Side-chain preferences of a nanobody modelled against a DUF4467 domain

An aspartate on a loop of the target, a DUF4467 domain-containing protein from Bacteroidota, lay amid hydrogen bonds from the starting nanobody. All structures and changes in binding described here were computed from predicted interfaces, and none was measured.

Target sequence: MKIRFIFLFLIFFGLLSCNNKSSTEIYELVKQTEKIQIVFNTRLDKYTDITERRDIRKFDDYISEEDTPIYNCGYDGYIIFFGEQGSVRMDFNLSDDCQHVLYIFGDVLQTKKLTPDGLEYLRSLQPK

Starting nanobody: QVQLQESGGGLVQAGGSLRLSCAASAANLSDYFVGWYRQAPGKERAAAAAATRGGDTYAADSVKGRFTISRDNAKNTVYLQMNSLKPEDTAVYYCAAQDYTGYGNRYWGQGTQVTVSS

Folding the sequences together gives this model.
Amino acid sequence: MKIRFIFLFLIFFGLLSCNNKSSTEIYELVKQTEKIQIVFNTRLDKYTDITERRDIRKFDDYISEEDTPIYNCGYDGYIIFFGEQGSVRMDFNLSDDCQHVLYIFGDVLQTKKLTPDGLEYLRSLQPK
Amino acid sequence: QVQLQESGGGLVQAGGSLRLSCAASAANLSDYFVGWYRQAPGKERAAAAAATRGGDTYAADSVKGRFTISRDNAKNTVYLQMNSLKPEDTAVYYCAAQDYTGYGNRYWGQGTQVTVSS
């Protein structure tokens, strides 16, 4: 009964190959990423590199799937997600009323809310 | 690499319109995500409008319905049509092009001043 229900559900949505697996945009971004670099706009000469797979995967928990408006608040820094097919640059704002990221993935502009964990993590890296 | 030059800024009355242009050289803008950013006095530079390579367009909530980005690939130029201008739209407007490869480099123009009087 569960197997047939799941099978009918998958047939009903009818999406092929690349879409047989339900995934979020952030999950797909993180999955293709081999290195992350974080830079704050106040200290462009310094950066945080992240190369451990376990730490890279945490970024799926730092950026929510909740869309935001394109705010008029500017950006405190950026994150570069390096992958084999290219990179994704994600601008972020950490201020109390704007806490979001802006990036392009798959030729689509995305603006997403930062999670509490993502906000805490990025603030812990912010230069003094 | 890509070089961007803005034009079309100036002084305009509230409720008026302006059209900004951004001409590119040394690169083909059809290969880039393009956008208009603005920096109001005392504020950080923030996105106002953007266009993907595939032609999808985006606008900040503060300008949605009033500002329209477009591109003319034959002229290697991107435009910002600005209608129903408000004093809070006063800013330096920057054209940007961002590649999708390598380090995600973003290239900027020199900016053009828009001043909206009340």
């Amino acid at each position: 009964m569960k197997i047939r229900f799941i099978f009918l559900f998958l047939i009903f949505f009818g999406l092929l190959s690349c879409n047989n697996k339900s995934s979020t945009e952030i999950y797909e971004l993180v999955k293709q990423t081999e290195k992350i670099q974080i830079v704050f706009n106040t200290r462009l000469d310094k950066y945080t590199d992240i190369t451990e797979r376990r730490d890279i995967r945490k970024f799926d928990d730092y950026i929510s799937e909740e869309d935001t408006p394109i705010y008029n608040c500017g950006y405190d820094g950026y994150i570069i997600f390096f992958g084999e097919q290219g990179s994704v640059r994600m601008d972020f704002n950490l201020s109390d009323d704007c806490q979001h990221v802006l990036y392009i993935f798959g030729d689509v502009l995305q603006t997403k809310k930062l999670t509490p964990d993502g906000l805490e993590y990025l603030r812990s890296l912010q230069p003094k | 690499q890509v070089q961007l030059q803005e034009s079309g800024g100036g002084l305009v009355q509230a409720g008026g319109s302006l059209r900004l242009s951004c001409a590119a050289s040394a690169a083909n803008l059809s290969d880039y995500f393009v956008g208009w950013y603005r920096q109001a006095p005392g504020k950080e530079r923030a996105a106002a409008a953007a266009a993907t390579r595939g032609g999808d367009t985006y606008a900040a909530d503060s300008v949605k319905g009033r500002f329209t980005i477009s591109r003319d690939n034959a002229k290697n130029t991107v435009y910002l049509q600005m209608n129903s201008l408000k004093p809070e739209d006063t800013a330096v407007y920057y054209c940007a092009a961002q590649d999708y490869t390598g380090y995600g480099n973003r290239y900027w123009g020199q900016g053009t001043q828009v001043t909206v009087s009340s």

That aspartate, Asp107, met the binder's CDR2 and CDR3, while CDR3 also reached the target strand bearing Ser87, Arg89 and Asp91. Residues are numbered sequentially along each chain, not by an antibody scheme. Each variant was made from the running best and compared with it.

1. If the binder carried p.Arg106His, it was predicted to bind less strongly. In CDR3, Arg106 had formed a salt bridge with target Asp91, despite lying near the like-charged target Arg89. The variant could not be placed reliably, perhaps because the shorter, mostly neutral histidine could not sustain that bridge.

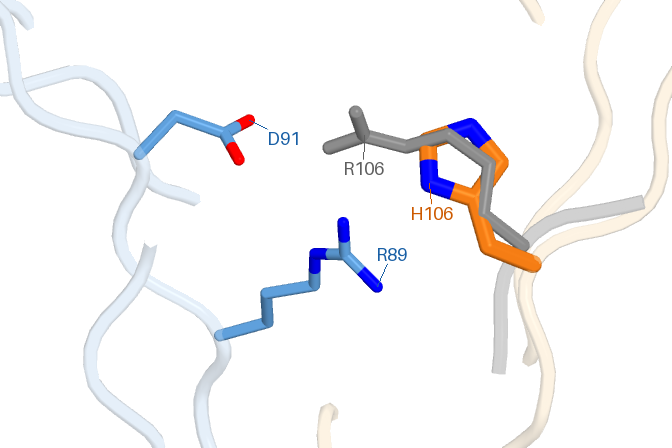
p.Arg106His laid onto the earlier pose near target Arg89 and Asp91, with the old side chain gray, the new one orange and target residues blue. The close-ups each come from a single predicted structure, whose polar contacts are dashed; the text counts only contacts that most of the models share.

2. Predicted binding after p.Gly54Met was about the same. The CDR2 glycine's backbone hydrogen bond to target Asp107 gave way to a glancing contact, and binder Tyr100 and Tyr103 lost their packing on target Ile104 and Phe82, respectively. Why these losses cost so little was unclear. The mutation was not retained.

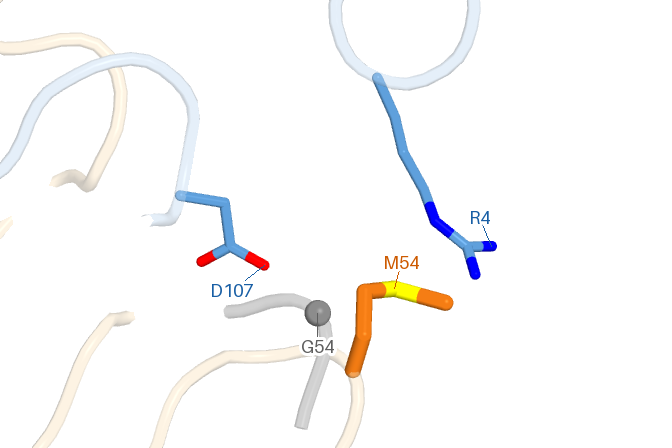
p.Gly54Met with target Arg4 and Asp107.

3. The p.Arg106Phe variant was expected to bind more weakly than the running best, and its position on the target was uncertain. An uncharged ring cannot form a salt bridge with target Asp91, which again suggested a need for the arginine's charge.

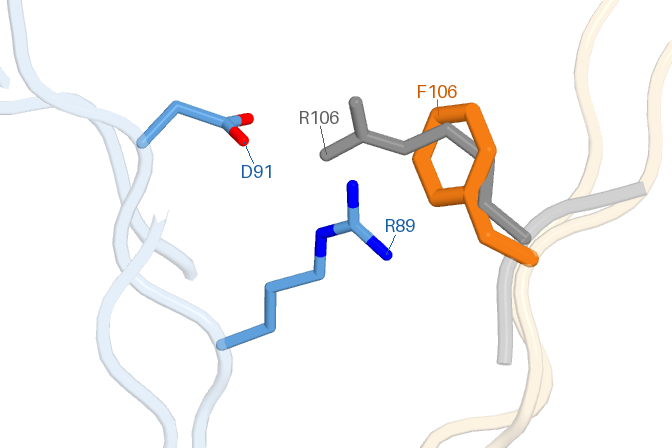
p.Arg106Phe laid onto the earlier pose, with target Arg89 and Asp91.

4. For p.Arg53Asn, the computed consequence was a loss in binding, with no dependable model of the complex. Arg53 of CDR2 had bonded to target Asp107 through its backbone, which asparagine shares, so the contacts did not explain the result. Positive charge near the aspartate may have mattered.

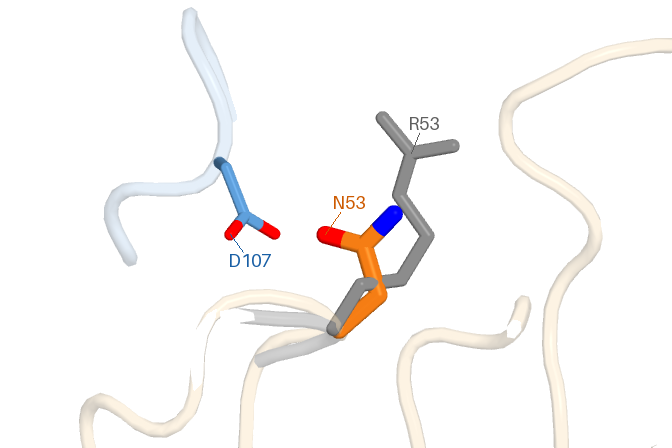
p.Arg53Asn laid onto the earlier pose, with target Asp107.

5. Introduced into the running best, p.Asp56Lys produced a predicted gain in binding. The CDR2 aspartate had made no persistent contact, whereas lysine packed against target Val108. The charge reversal probably also suited the nearby target Asp107. This variant became the running best.

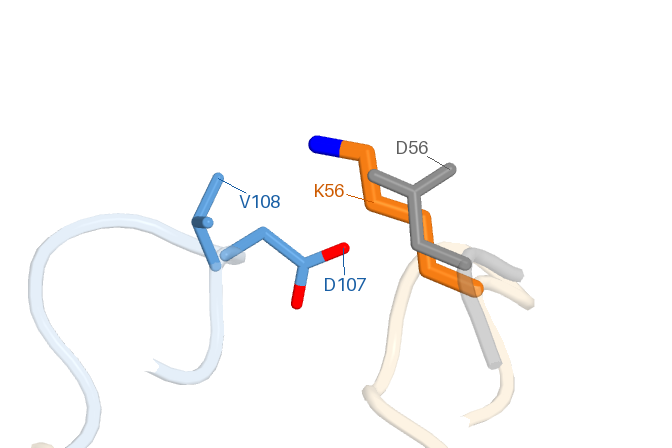
p.Asp56Lys with target Asp107 and Val108.

6. If p.Phe33Ile and p.Gly54Asp were combined, the binder was predicted to bind less strongly. In CDR1, isoleucine kept the phenylalanine's packing on target Ile104 and added contact with target Asp107. However, binder positions 52, 53 and 54 lost their hydrogen bonds to that aspartate, and binder Arg106 ceased packing on target Arg89. Repulsion between the aspartates was plausible, although neither mutation was tested alone.

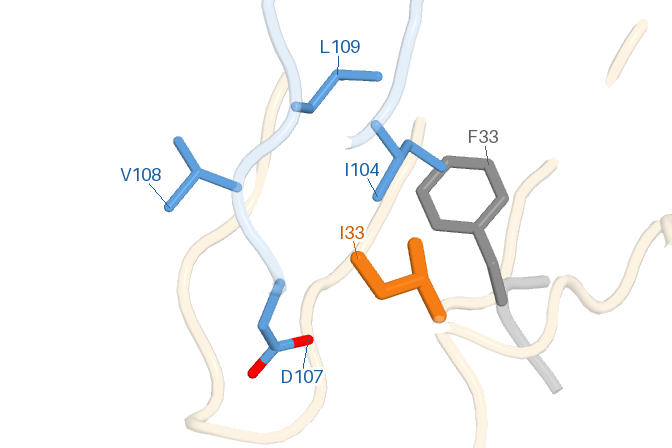
p.Phe33Ile with target Ile104, Asp107, Val108 and Leu109.

7. Modelled binding after p.Phe33Tyr and p.Tyr100Arg was much stronger. Tyr33 packed on target Ile104 as phenylalanine had. In CDR3, Tyr100 had by now only grazed target Ser87, Ile104 and Asp107, and arginine grazed Ser87 alone. Elsewhere, binder Ala46 gained packing on target Cys73, and binder Thr52 on target Ile104. These modest shifts did not clearly account for so large a gain, and neither mutation could be credited separately. Both were carried forward.

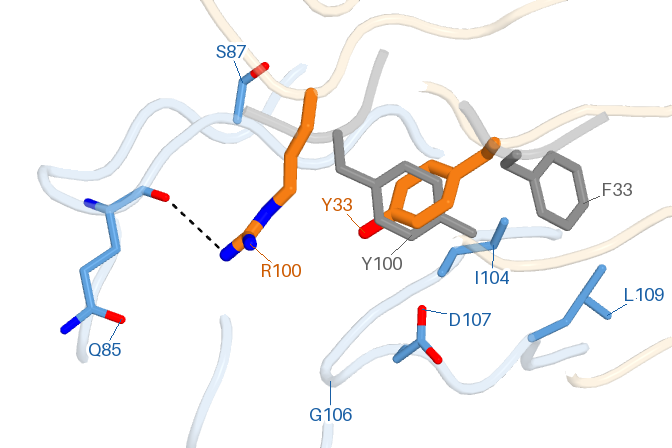
p.Phe33Tyr and p.Tyr100Arg with target Gln85, Ser87, Ile104, Gly106, Asp107 and Leu109.

8. The p.Gly104Ala variant was expected to bind more strongly than the running best, and replaced it. The CDR3 glycine had only brushed target Ser87 and Arg89, whereas alanine packed against Arg89. Its methyl group presumably filled a small space beside the arginine and may also have stiffened the loop.

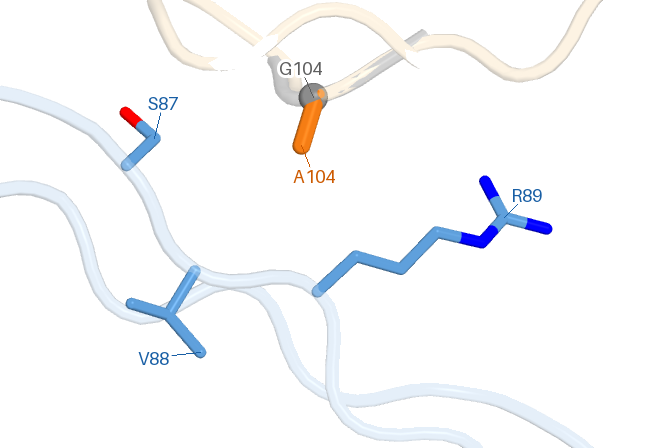
p.Gly104Ala with target Ser87, Val88 and Arg89.

9. With p.Thr52Leu, the modelled effect on complex formation was a large loss. Thr52 of CDR2 had packed on target Ile104 and Asp107 and hydrogen-bonded to the latter. Leucine, which has no hydroxyl, packed instead on target Ile104, Val108 and Leu109. Target Asp107 gained a hydrogen bond from binder Tyr33 and a salt bridge from Arg53, but lost the backbone bonds from Arg53 and Gly54 and a salt bridge that Lys56 had by then formed. The small, polar threonine apparently organised this network.

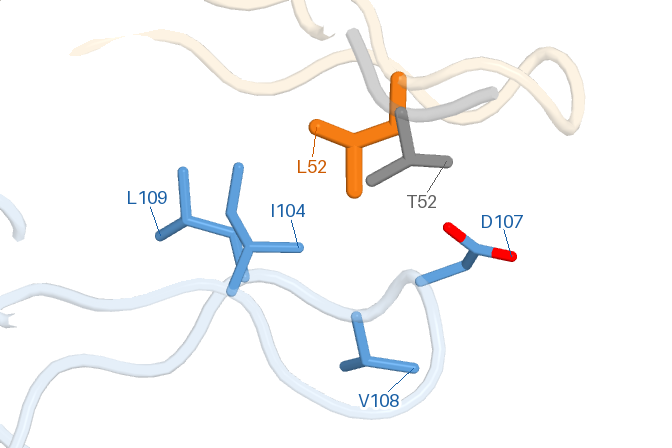
p.Thr52Leu with target Ile104, Asp107, Val108 and Leu109.

10. Placed in the running best, p.Asn105Ala produced no appreciable change in predicted binding and was not kept. Both side chains at this CDR3 position scarcely reached target Arg89, suggesting that the amide contributed little. Packing between binder Ala60 and target Ile70 lapsed without evident cost.

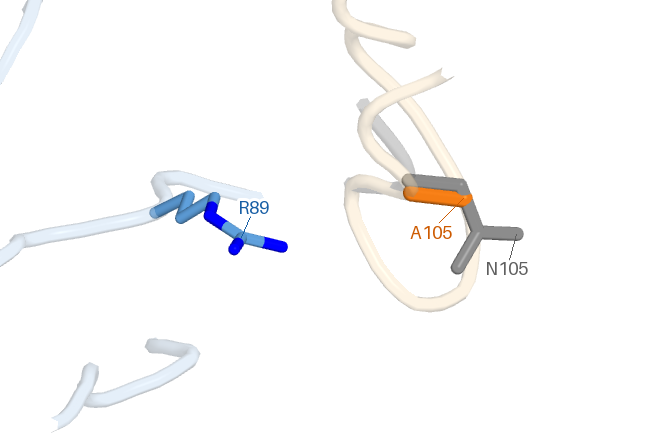
p.Asn105Ala with target Arg89.

11. If given both p.Thr52Lys and p.Gly102Phe, the binder was predicted to bind far less strongly, and no reliable arrangement emerged. Thr52 had hydrogen-bonded to target Asp107, and the backbone of Gly102 in CDR3 to target Ser87. Either larger side chain might have crowded its site, but their effects could not be separated.

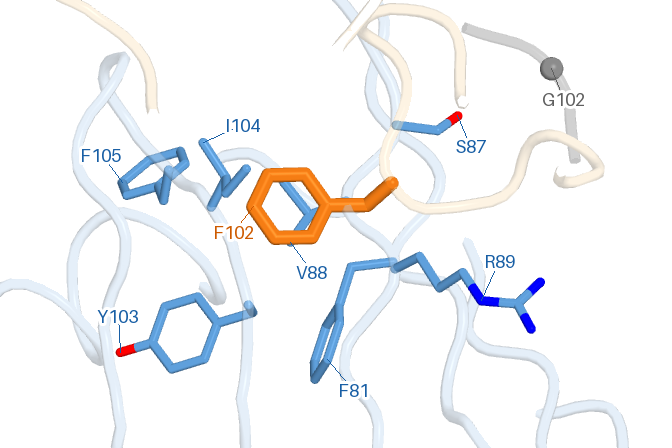
p.Gly102Phe laid onto the earlier pose, with target Phe81, Ser87, Val88, Arg89, Tyr103, Ile104 and Phe105.

12. Computed binding after p.Arg106Trp was much weaker. Tryptophan still packed on target Arg89 and removed the like-charge pairing, but forfeited the salt bridge to target Asp91. Binder Thr52 lost its packing on target Ile104, and Lys56 its contacts with target Asp107 and Val108. New packing of binder Tyr58 on target Ile70, and of Ala104 on target Ser87 and Val88, did not compensate. As with histidine and phenylalanine, the bridge appeared to be worth more than relief from repulsion.

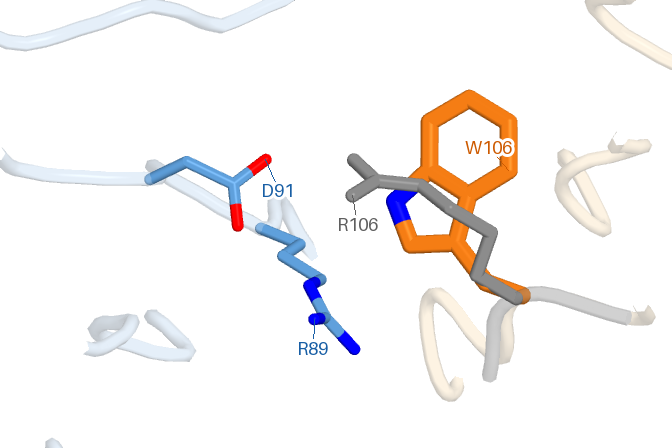
p.Arg106Trp with target Arg89 and Asp91.

13. The variant combining p.Arg53Gln and p.Tyr58Gly was expected to bind far more weakly than the running best, and could not be positioned with confidence. Arg53 had made a backbone bond to target Asp107, while Tyr58, also in CDR2, had packed on target Leu109 and hydrogen-bonded to its backbone. Glycine offers neither ring nor hydroxyl, but replacing Arg53 had been unfavourable before, so either mutation could have contributed.

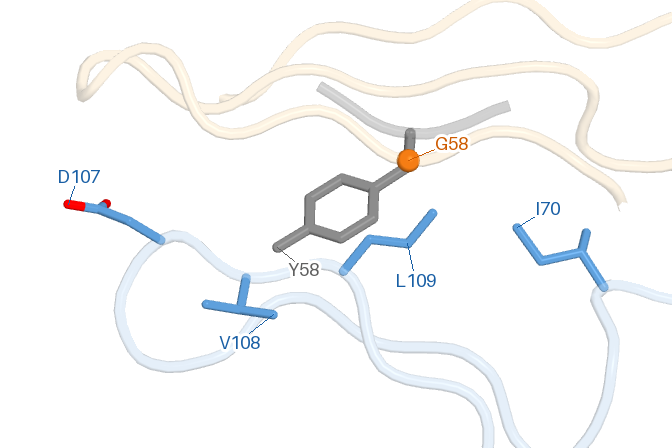
p.Tyr58Gly with target Ile70, Asp107, Val108 and Leu109.

14. The predicted consequence of p.Tyr103Phe was little or no difference in binding, and the running best stood. Phenylalanine preserved this CDR3 residue's packing on target Ile80 and Phe82 and added target Gln37. The hydroxyl therefore seemed dispensable on this largely hydrophobic patch.

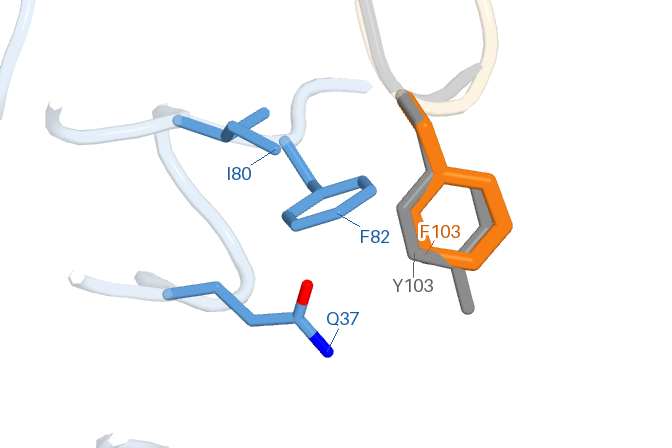
p.Tyr103Phe with target Gln37, Ile80 and Phe82.

15. Added to the running best, p.Gln98Glu produced a modelled loss in binding. Like glutamine, this CDR3 glutamate packed on target Arg89, but despite their opposite charges no salt bridge appeared. Binder Ala104 gained packing on target Ser87, while Lys56 lost its bridge to target Asp107. An acid partly buried without a compensating bridge may have been costly.

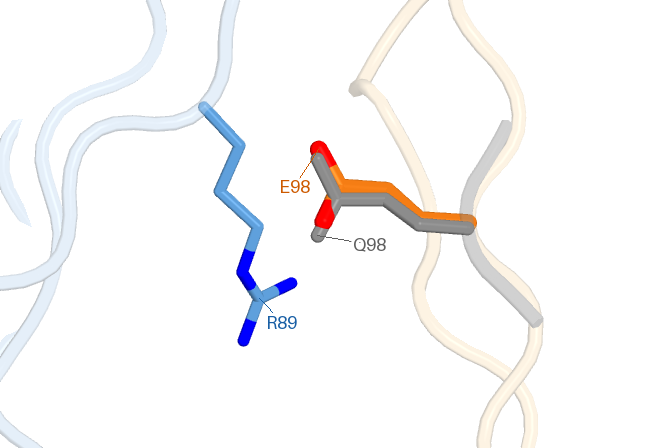
p.Gln98Glu with target Arg89.

16. If the binder bore p.Thr52Asp, it was predicted to bind far less strongly, with no well-defined complex. A carboxylate replaced the hydroxyl that had bonded to target Asp107 and would probably repel that residue. Together with the leucine variant, this suggested that neither hydrophobic bulk nor small size alone could stand in for threonine.

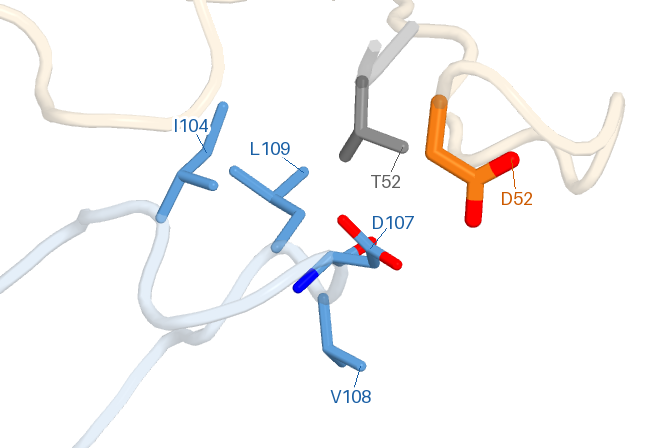
p.Thr52Asp with target Ile104, Asp107, Val108 and Leu109.

17. Predicted binding after p.Asn28Thr was essentially unchanged. Neither residue at this CDR1 position made lasting contact with the target, consistent with a site outside the interface. Asparagine was kept.

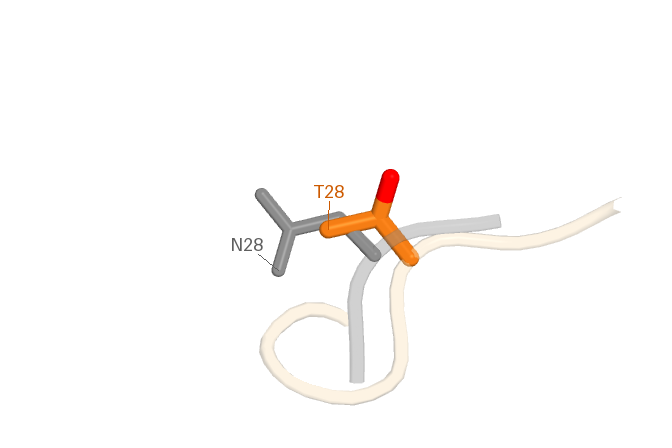
p.Asn28Thr, with no target residue close enough to be drawn.

18. The variant with p.Gly102Ser and p.Tyr103Ile was expected to bind much more weakly than the running best. Serine lost the glycine's backbone hydrogen bond to target Ser87. Isoleucine kept the tyrosine's contact with target Ile80 but left Phe82 for Ser87 and Val88. Binder Arg100 also lost a backbone bond to target Ser87, Thr52 its packing on target Ile104, and Lys56 its bridge to target Asp107. CDR3 seemed to have shifted against the strand, although the responsible mutation was not isolated.

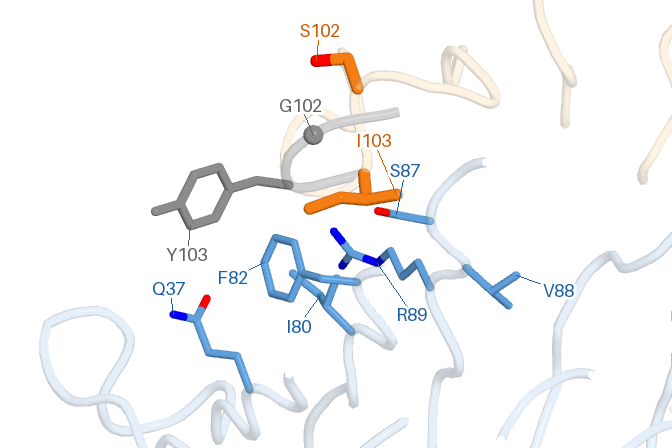
p.Gly102Ser and p.Tyr103Ile with target Gln37, Ile80, Phe82, Ser87, Val88 and Arg89.

The best design overall was variant 8, carrying p.Phe33Tyr, p.Asp56Lys, p.Tyr100Arg and p.Gly104Ala. It was predicted to bind far more strongly than the starting nanobody, through a confidently modelled interface.

Final nanobody: QVQLQESGGGLVQAGGSLRLSCAASAANLSDYYVGWYRQAPGKERAAAAAATRGGKTYAADSVKGRFTISRDNAKNTVYLQMNSLKPEDTAVYYCAAQDRTGYANRYWGQGTQVTVSS

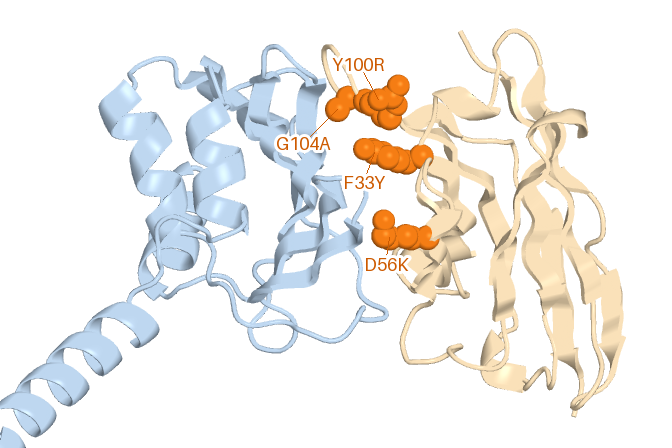
The whole final complex, with the target pale blue, the binder pale orange and side chains that differ from the start as orange spheres.

Around target Asp107, the predictions favoured a small hydroxyl-bearing residue at binder position 52, backbone hydrogen bonds from Arg53 and Gly54, and a positive charge at 56. Beside these, binder Tyr33 covered target Ile104 and Tyr58 engaged target Leu109, although Tyr33 was only tested together with Arg100. Framework contacts with the target loop from Pro69 to Gly74 went untested.

Along the target's strands, the predictions favoured binder Arg106 opposite Asp91, alanine at 104 and neutral glutamine at 98 against Arg89, and an aromatic ring at 103 on Ile80 and Phe82. The backbones of binder Arg100 and Gly102 bonded to target Ser87, and glycine appeared the safest choice at 102, though it was never replaced alone. Binder positions 28 and 105 tolerated the substitutions tried. The predictions argued against acids near target Asp107 or at binder position 98, bulk at 52, loss of Arg53, and any ring in place of Arg106.